Researcher: The target is the molybdopterin synthase sulfur carrier subunit from Bursaphelenchus: MPVKVLLFGKAAELAGKKETFLEVHGEIRYETLLSNVFDSLPELNTIRENCVIAVDQKYGSTNEWFHIKDNTEIAIIPPLSGG

The starting antibody Fv, numbered sequentially along each chain, is: VH: EVQLVESGGGLIQPGGSLRLSCAASGLTIDDSTFSWVRQAPGKGLEWVSVIFSPTFALYADSVKGRFTISRDNSKNTLYLQMNSLRAEDTAVYYCARHENGFDSWGQGTLVTVSS VL: DIQMTQSPSSLSASVGDRVTITCQASQDILYLLNWYQQKPGKAPKLLIYDADTLQTGVPSRFSGSGSGTDFTFTISSLQPEDIATYYCQQHKYFPLTFGQGTRLEIK

Predicted complex (target, then binder):
């Protein structure tokens, strides 16, 4: 089952949508998750380095590993200065 | 002109609960990201919580599990439900909008947690 | 958590002086650093966002620079109304964190 990806602020604006879906499950490193998400959303490349990801409302940038399940929500959080 | 007005502060005993309100005008609360930021008397600023949507919010570890941020779009109002209050929660609480940094702030409401 | 360390903690300067405040992040935050002014008894006010961008309506005597871990805030010619405490704040990582503040007084 694809996993829901929430888009906020500038990320939603550039993507033209507030949510999308990604095929990912199991244990994954933060950097790999980031790569999978942004590779599937190339319209976000201009903000890619500035964004952080949260998994089920858990801060992503300081965590090494995530466990992704069917009901997991991934959030792309852009810089708070970009709208 | 954006205006944010906090209310609901007061004196409460440890373990008590309090709900803060932040009434917005000059913007639609639905279109913006909002935080609560607090300042203990004589101290610096501490981020408390941010709401991105009705179903997605983040919290500082010191308040996680005790505080809930929410909003009511029909009243154009942001809320902070504070449960299991502790002395260290004593502060002026500001609501603030995120557009370019915290670019709009209310004037704050004082919460004092003391026996 | 990202620690933000401001220097100095307080200073006094004369009207017309150039004032410099620094902010150091405990790790790389790119340019995602904001500066706020807080006058006694008032809410903070955003002056500069993303290291060097002046917020609309803020006087041009205020400026910022830096990237990575080291950031500088400057008042080119101090005015009497600039008496305040100044805070830096990073927004690269959660939790969002502020510096401890720099209190500025006029001699």
């Amino acid at each position: 089952m694809p996993v829901k990806v929430l888009l906020f602020g500038k990320a939603a604006e550039l993507a033209g949508k507030k949510e999308t879906f990604l095929e990912v499950h199991g244990e994954i490193r933060y950097e790999t998750l980031l790569s999978n998400v942004f590779d599937s959303l190339p319209e976000l490349n201009t903000i890619r380095e500035n964004c952080v990801i949260a998994v089920d409302q858990k801060y992503g940038s300081t965590n090494e590993w995530f466990h992704i399940k069917d009901n997991t929500e991934i959030a792309i959080i852009p810089p708070l200065s970009g709208g | 002109e954006v205006q944010l007005v906090e209310s609901g502060g007061g004196l409460i005993q440890p373990g008590g609960s309090l709900r803060l309100s932040c009434a917005a005008s000059g913007l639609t609360i639905d279109d913006s990201t909002f935080s609560w930021v607090r300042q203990a008397p004589g101290k610096g600023l501490e981020w408390v919580s941010v709401i991105f949507s009705p179903t997605f919010a983040l919290y500082a570890d010191s308040v996680k599990g005790r505080f809930t941020i929410s909003r009511d779009n029909s009243k154009n109002t942001l809320y902070l439900q504070m449960n299991s209050l502790r002395a260290e929660d004593t502060a002026v609480y500001y609501c603030a909008r995120h557009e370019n940094g915290f670019d709009s702030w209310g004037q704050g409401t004082l919460v004092t947690v003391s026996s | 958590d990202i620690q933000m360390t401001q220097s100095p903690s307080s200073l006094s300067a004369s009207v017309g002086d150039r004032v410099t405040i620094t902010c150091q992040a405990s790790q790389d935050i790119l340019y995602l650093l904001n500066w706020y002014q807080q006058k006694p008894g008032k809410a903070p006010k955003l002056l500069i966002y993303d290291a060097d961008t002046l917020q609309t309506g803020v006087p041009s005597r205020f400026s910022g620079s830096g990237s990575g871990t080291d950031f500088t805030f400057t008042i080119s010619s101090l005015q009497p109304e600039d008496i305040a405490t100044y805070y830096c704040q990073q927004h690269k990582y959660f939790p969002l964190t502020f510096g401890q503040g720099t209190r500025l007084e006029i001699k």

Modeller: All structures and outcomes here are computed predictions, untested by experiment.

Researcher: The first round is light-chain Tyr93→Leu + Pro95→Ser. These CDR-L3 residues rest on target Val52 and Tyr59, respectively.

Modeller: Computed binding falls sharply, and the model finds no reliable placement. Losing the ring and the rigid proline may unsettle the loop.

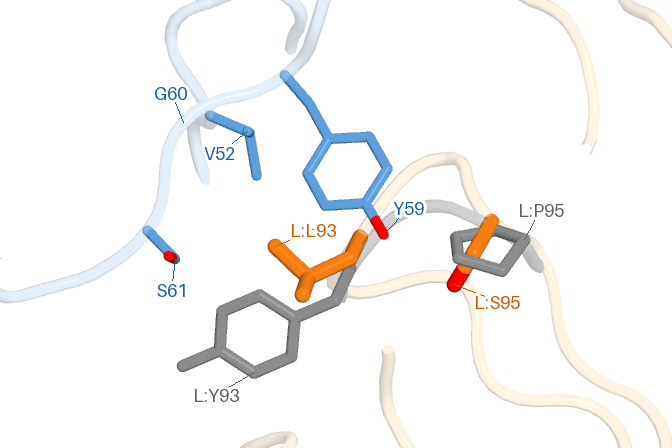
Light-chain Tyr93→Leu + Pro95→Ser near target Val52 and Tyr59, with old side chains gray, new ones orange and the target blue. These views use one predicted model apiece and draw its polar contacts as dashes; a bond that most other predictions lack is treated as absent in the text.

Researcher: What about light-chain Tyr93→Leu + Leu96→His? Leu96 lies against target Leu80.

Modeller: It is far less likely to bind, by the model, with no settled pose. Polar histidine may suit Leu80 poorly, though Leu93 is common to both setbacks.

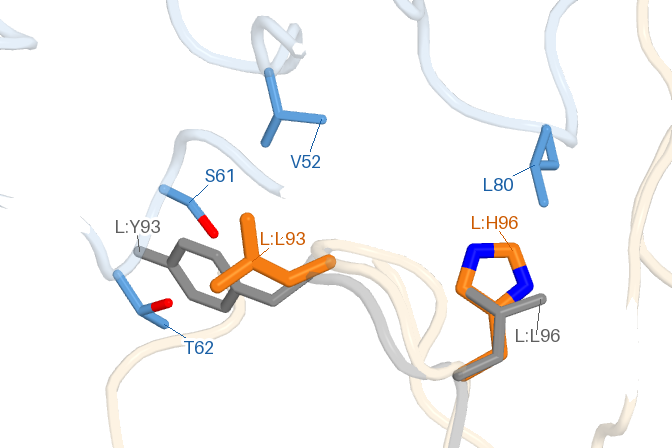
Light-chain Tyr93→Leu + Leu96→His near target Val52 and Leu80, overlaid on the earlier pose.

Researcher: In CDR-H2, take heavy-chain Ala57→Tyr + Leu58→Tyr. Ala57's backbone hydrogen-bonds to target Gln57, and Leu58 touches target Gln57 and Tyr59.

Modeller: Expect a much weaker binder. Its position is uncertain; two bulky rings may crowd a stretch where the backbone must approach closely.

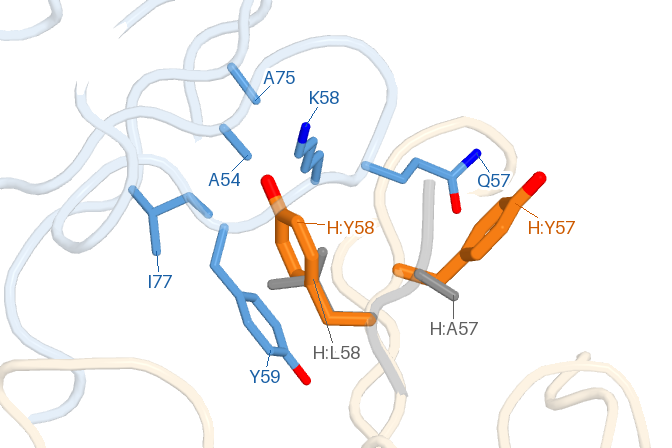
Heavy-chain Ala57→Tyr + Leu58→Tyr near target Gln57 and Tyr59, overlaid on the earlier pose.

Researcher: And heavy-chain Phe56→His + light-chain Tyr31→Ser? Phe56 covers target Leu6, Phe8, Gln57 and Ala75, while Tyr31 leans on and hydrogen-bonds to target Asn50.

Modeller: Computed binding drops steeply, leaving no dependable pose. Histidine probably covers that largely hydrophobic patch less well, and serine may not reach Asn50.

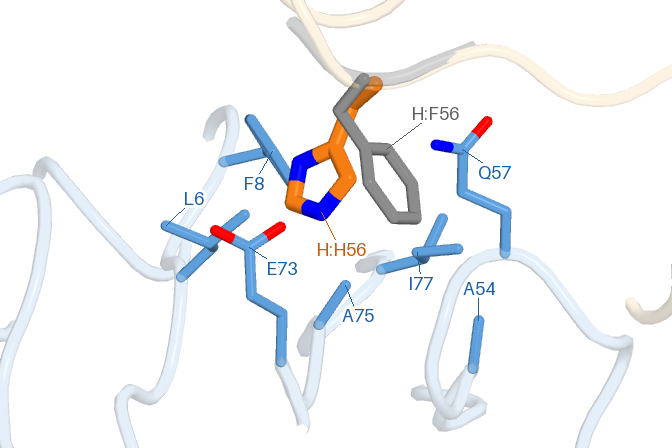
Heavy-chain Phe56→His near target Leu6, Phe8 and Ala75, overlaid on the earlier pose.

Researcher: Next is heavy-chain Phe56→Asn + light-chain Leu30→Thr + Leu32→Tyr. Both CDR-L1 leucines touch target Asn50, and Leu32 also meets Pro79.

Modeller: The model makes this far less likely to bind and cannot place it firmly. A small polar residue at heavy-chain 56 is again suspect, but any of the three could matter.

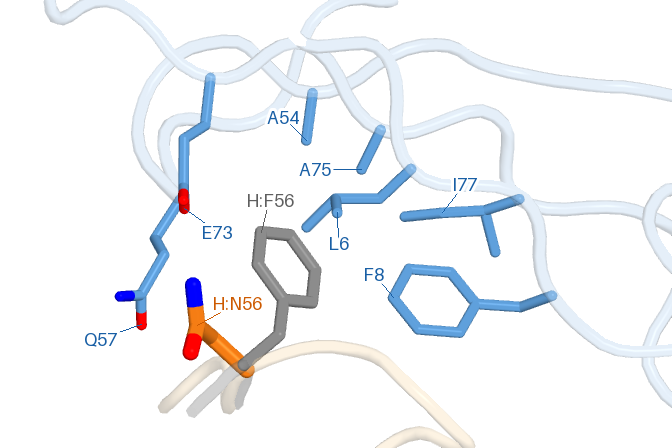
Heavy-chain Phe56→Asn near target Leu6, Phe8 and Ala75, overlaid on the earlier pose.

Researcher: How about heavy-chain Phe52→Met + Phe56→Tyr + light-chain Leu30→Arg? Phe52 sits against target Phe8, Ile77 and Leu80.

Modeller: Computed binding goes up, making this the running best. Met52 keeps Phe8 and Ile77, and Tyr56 retains the old ring's partners. Arg30 hydrogen-bonds to target Asn50 and reaches Glu49, whose opposite charge may help. Heavy-chain Ala57's bond and light-chain Leu96's contact are lost.

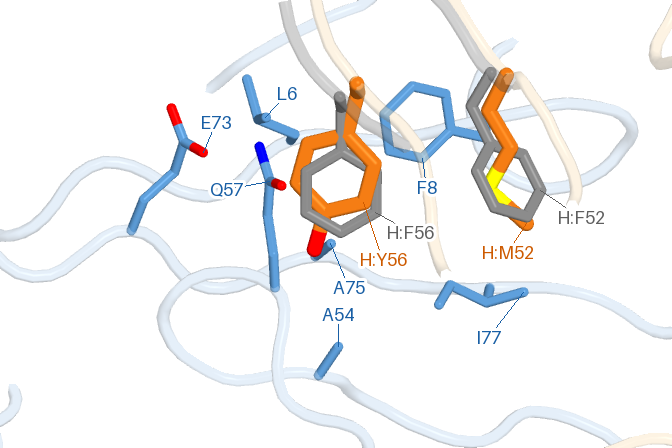
Heavy-chain Phe52→Met + Phe56→Tyr beside target Leu6, Phe8 and Ile77.

Researcher: From there, heavy-chain Met52→Phe + light-chain Arg30→Gln alters those contacts with target Phe8, Ile77, Glu49 and Asn50.

Modeller: A much weaker binder is expected. Phe52 keeps methionine's partners, but Gln30 only grazes Glu49 and Asn50. Light-chain Leu32 also leaves target Pro79, and Tyr93 leaves Val52, suggesting a loosened light-chain grip.

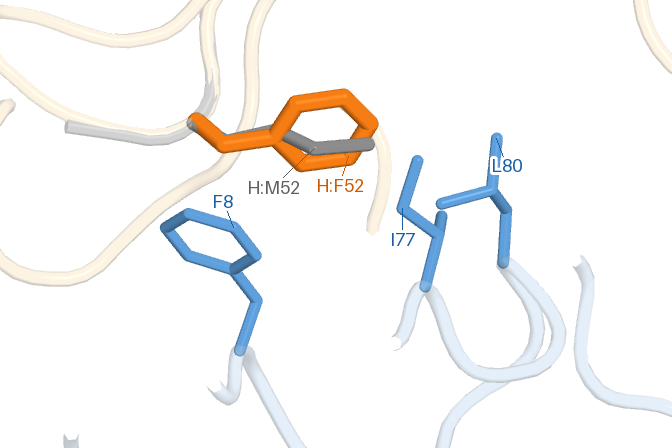
Heavy-chain Met52→Phe beside target Phe8, Ile77 and Leu80.

Researcher: Consider light-chain Tyr31→Ala + Asp50→Gly + Tyr93→Phe. The originals bond to target Asn50, bond to Ser81 and touch Val52, respectively.

Modeller: Computed binding goes far down. Ala31 and Gly50 make no lasting contact, Phe93 hardly reaches Val52, and light-chain His91 lets go of target Leu80. The combined loss of hydrogen bonds is a plausible cause.

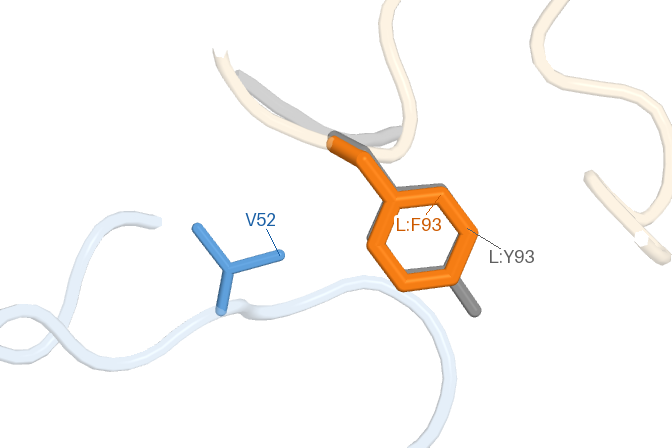
Light-chain Tyr93→Phe beside target Val52.

Researcher: What of heavy-chain Tyr56→Phe + Asn100→Asp? Tyr56 covers the target's Leu6 and Phe8 patch, and Asn100 in CDR-H3 bonds to target Gly82's backbone.

Modeller: Computed binding is essentially unchanged, and the running best stays. Phe56 adds target Ile77, and Asp100 keeps the bond. The ring at 56 seems to matter more than its hydroxyl.

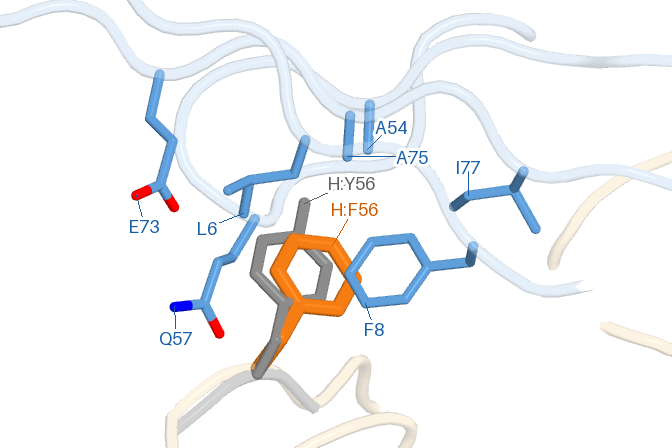
Heavy-chain Tyr56→Phe beside target Leu6, Phe8 and Ile77.

Researcher: Then heavy-chain Phe34→Met + light-chain Arg30→Leu? Phe34 has no regular target contact; Arg30 engages Glu49 and Asn50.

Modeller: This is less likely to bind, by the model. Met34 stays off the target. Leu30 touches both partners but offers neither charge nor hydrogen bond, which may explain the decline, and light-chain His91 loses target Leu80.

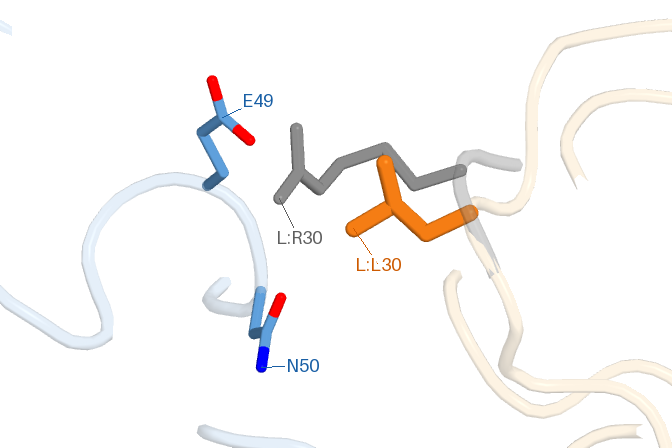
Light-chain Arg30→Leu beside target Glu49 and Asn50.

Researcher: Suppose heavy-chain Tyr56→Phe + light-chain Arg30→Gln, revisiting the target's Phe8 patch and Glu49–Asn50 pair.

Modeller: Computed binding goes down. Phe56 again adds Ile77, while Gln30 bonds to Asn50 but loses Glu49. Since Phe56 was tolerated in another pairing, the missing arginine is the likelier cause.

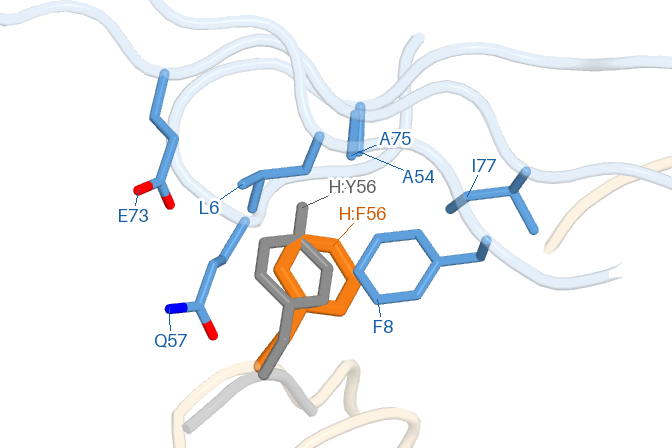
Heavy-chain Tyr56→Phe beside target Leu6, Phe8 and Ile77.

Researcher: And heavy-chain Met52→Glu + Tyr59→Val? Met52 contacts target Phe8 and Ile77; heavy-chain Tyr59's backbone bonds to the target's own Tyr59.

Modeller: It is expected to be a far weaker binder, with no trustworthy pose. Burying a carboxylate against hydrophobic residues is probably costly, though the valine may contribute.

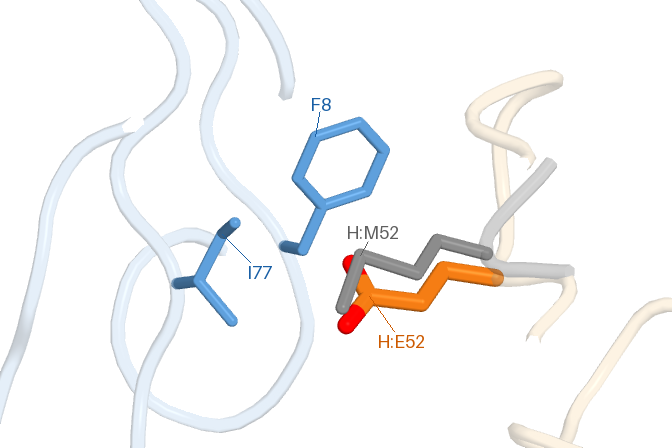
Heavy-chain Met52→Glu near target Phe8 and Ile77, overlaid on the earlier pose.

Researcher: Now heavy-chain Thr33→Val + light-chain His91→Asn. Thr33 makes no consistent contact; His91 touches target Pro79, Leu80 and Ser81 and bonds to Leu80's backbone.

Modeller: By the model, this is more likely to bind, and it becomes the running best. Asn91 only brushes those residues, and light-chain Asp50 loses its Ser81 bond. However, Val33 skims Leu80, which heavy-chain Val50 and light-chain Phe94 now contact. A more hydrophobic pocket around Leu80 may outweigh the lost bonds.

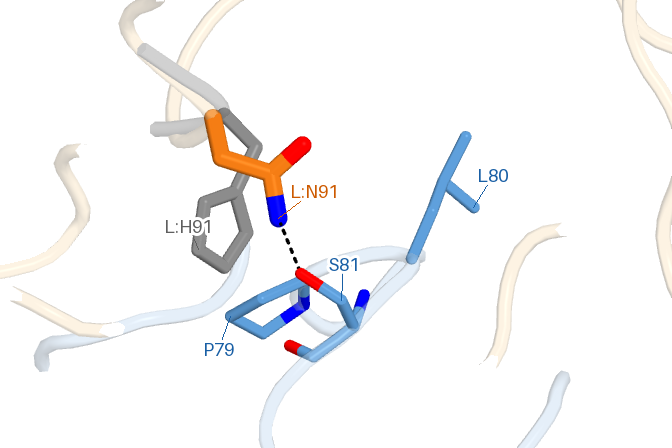
Light-chain His91→Asn beside target Pro79, Leu80 and Ser81.

Researcher: Take heavy-chain Asn100→Asp + light-chain Leu32→Gly + Phe94→Tyr. Asn100 now grazes target Ser81, Leu32 meets Asn50 and Pro79, and Phe94 spans Val52, Tyr59, Ile77 and Leu80.

Modeller: Computed binding plunges, and no clear pose emerges. Asp100 was tolerated earlier, so suspicion falls on glycine leaving a gap or tyrosine's hydroxyl entering a hydrophobic site.

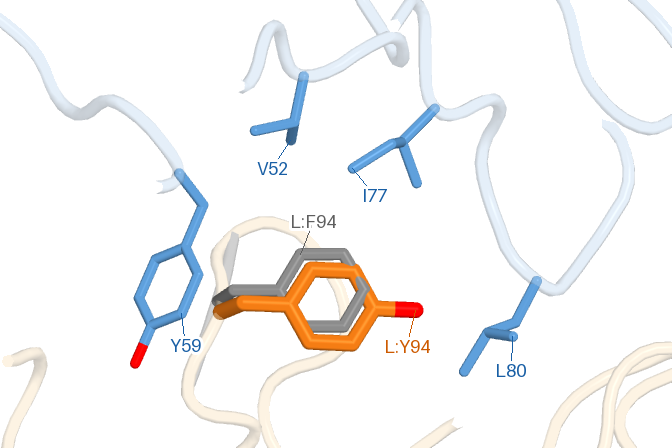
Light-chain Phe94→Tyr beside target Val52, Tyr59, Ile77 and Leu80.

Researcher: What about heavy-chain Ser53→Val + light-chain Asp50→Gly? They lightly touch target Phe8 and Ser81, respectively.

Modeller: It is about equally likely to bind, by the model, so neither substitution is kept. Val53 still only skims Phe8, and Gly50 is out of contact. Both positions seem peripheral in this design.

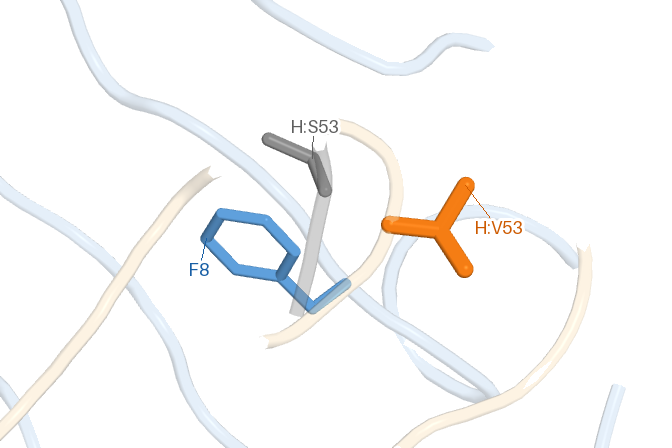
Heavy-chain Ser53→Val beside target Phe8.

Researcher: And heavy-chain Val50→Ala + light-chain Leu32→Ala? Val50 supports target Leu80; Leu32 rests on Asn50 and Pro79.

Modeller: The prediction is a much weaker binder without a definite pose. Shortening both side chains probably leaves cavities beside Pro79 and Leu80.

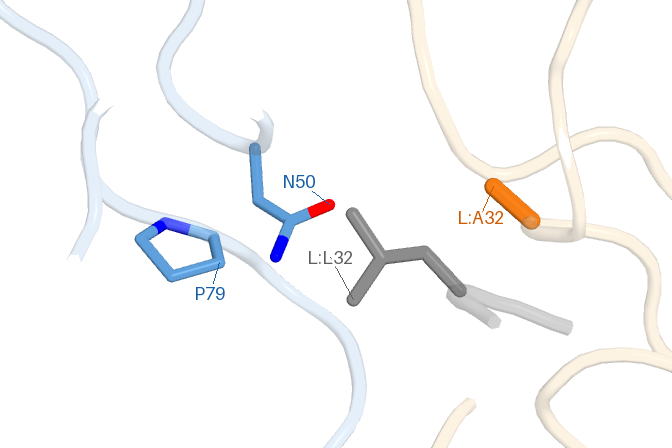
Light-chain Leu32→Ala beside target Asn50 and Pro79.

Researcher: How does heavy-chain Pro54→Asn + Phe102→Leu fare? Neither CDR residue holds a target contact.

Modeller: Computed binding rises, giving a new running best. The replacements also stay off the target, though heavy-chain Ala57 regains its backbone bond to target Gln57. That bond also returned in rounds without improvement, so contacts do not explain the gain.

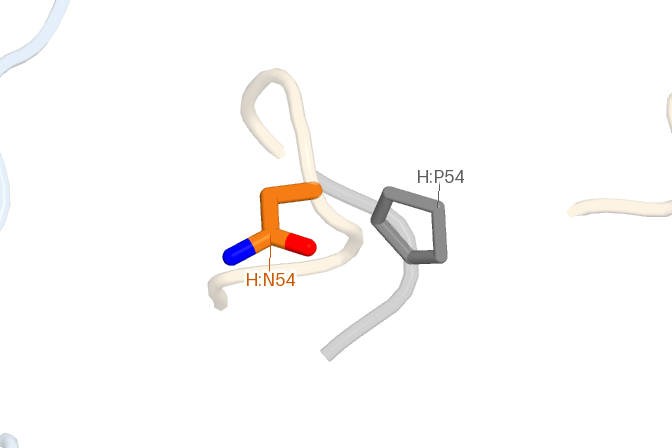
Heavy-chain Pro54→Asn, with the old binder overlaid on the new pose and no target residue close enough to draw.

Researcher: Which design is best overall?

Modeller: That one, expected to be a far stronger binder than the start. It carries heavy-chain Thr33→Val + Phe52→Met + Pro54→Asn + Phe56→Tyr + Phe102→Leu and light-chain Leu30→Arg + His91→Asn.

Its sequence is: VH: EVQLVESGGGLIQPGGSLRLSCAASGLTIDDSVFSWVRQAPGKGLEWVSVIMSNTYALYADSVKGRFTISRDNSKNTLYLQMNSLRAEDTAVYYCARHENGLDSWGQGTLVTVSS VL: DIQMTQSPSSLSASVGDRVTITCQASQDIRYLLNWYQQKPGKAPKLLIYDADTLQTGVPSRFSGSGSGTDFTFTISSLQPEDIATYYCQQNKYFPLTFGQGTRLEIK

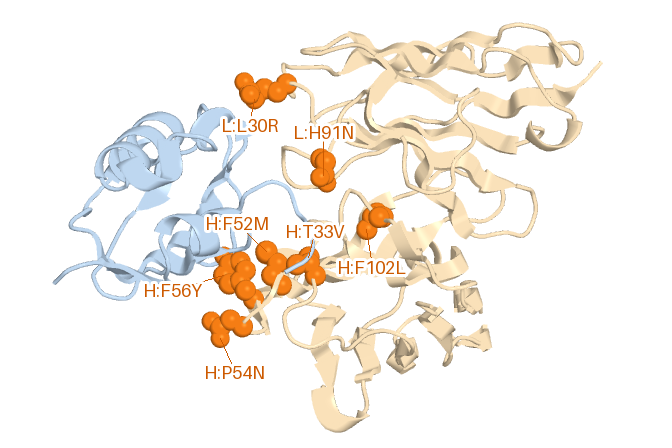
The final complex, with the target pale blue, the binder pale orange and side chains changed from the start as orange spheres.

Researcher: What does this target want from a binder?

Modeller: The predictions favor hydrophobic cover for its Leu6, Phe8, Ile77 and Leu80: tyrosine or phenylalanine at heavy-chain 56, methionine at 52, valines at 33 and 50, and light-chain Phe94. Heavy-chain Ala57 and Tyr59 supply backbone bonds to target Gln57 and Tyr59, with Leu58 alongside.

Around target Glu49 and Asn50, they favor long, positive light-chain Arg30, hydrogen-bonding Tyr31 and space-filling Leu32. Light-chain Tyr93 and Pro95 cover target Val52 and Tyr59.

They disfavor small polar or charged residues on the hydrophobic patch, added bulk at heavy-chain 57 and 58, and trimming light-chain 31 or 32. Because substitutions always came in groups, each single-position preference remains an inference.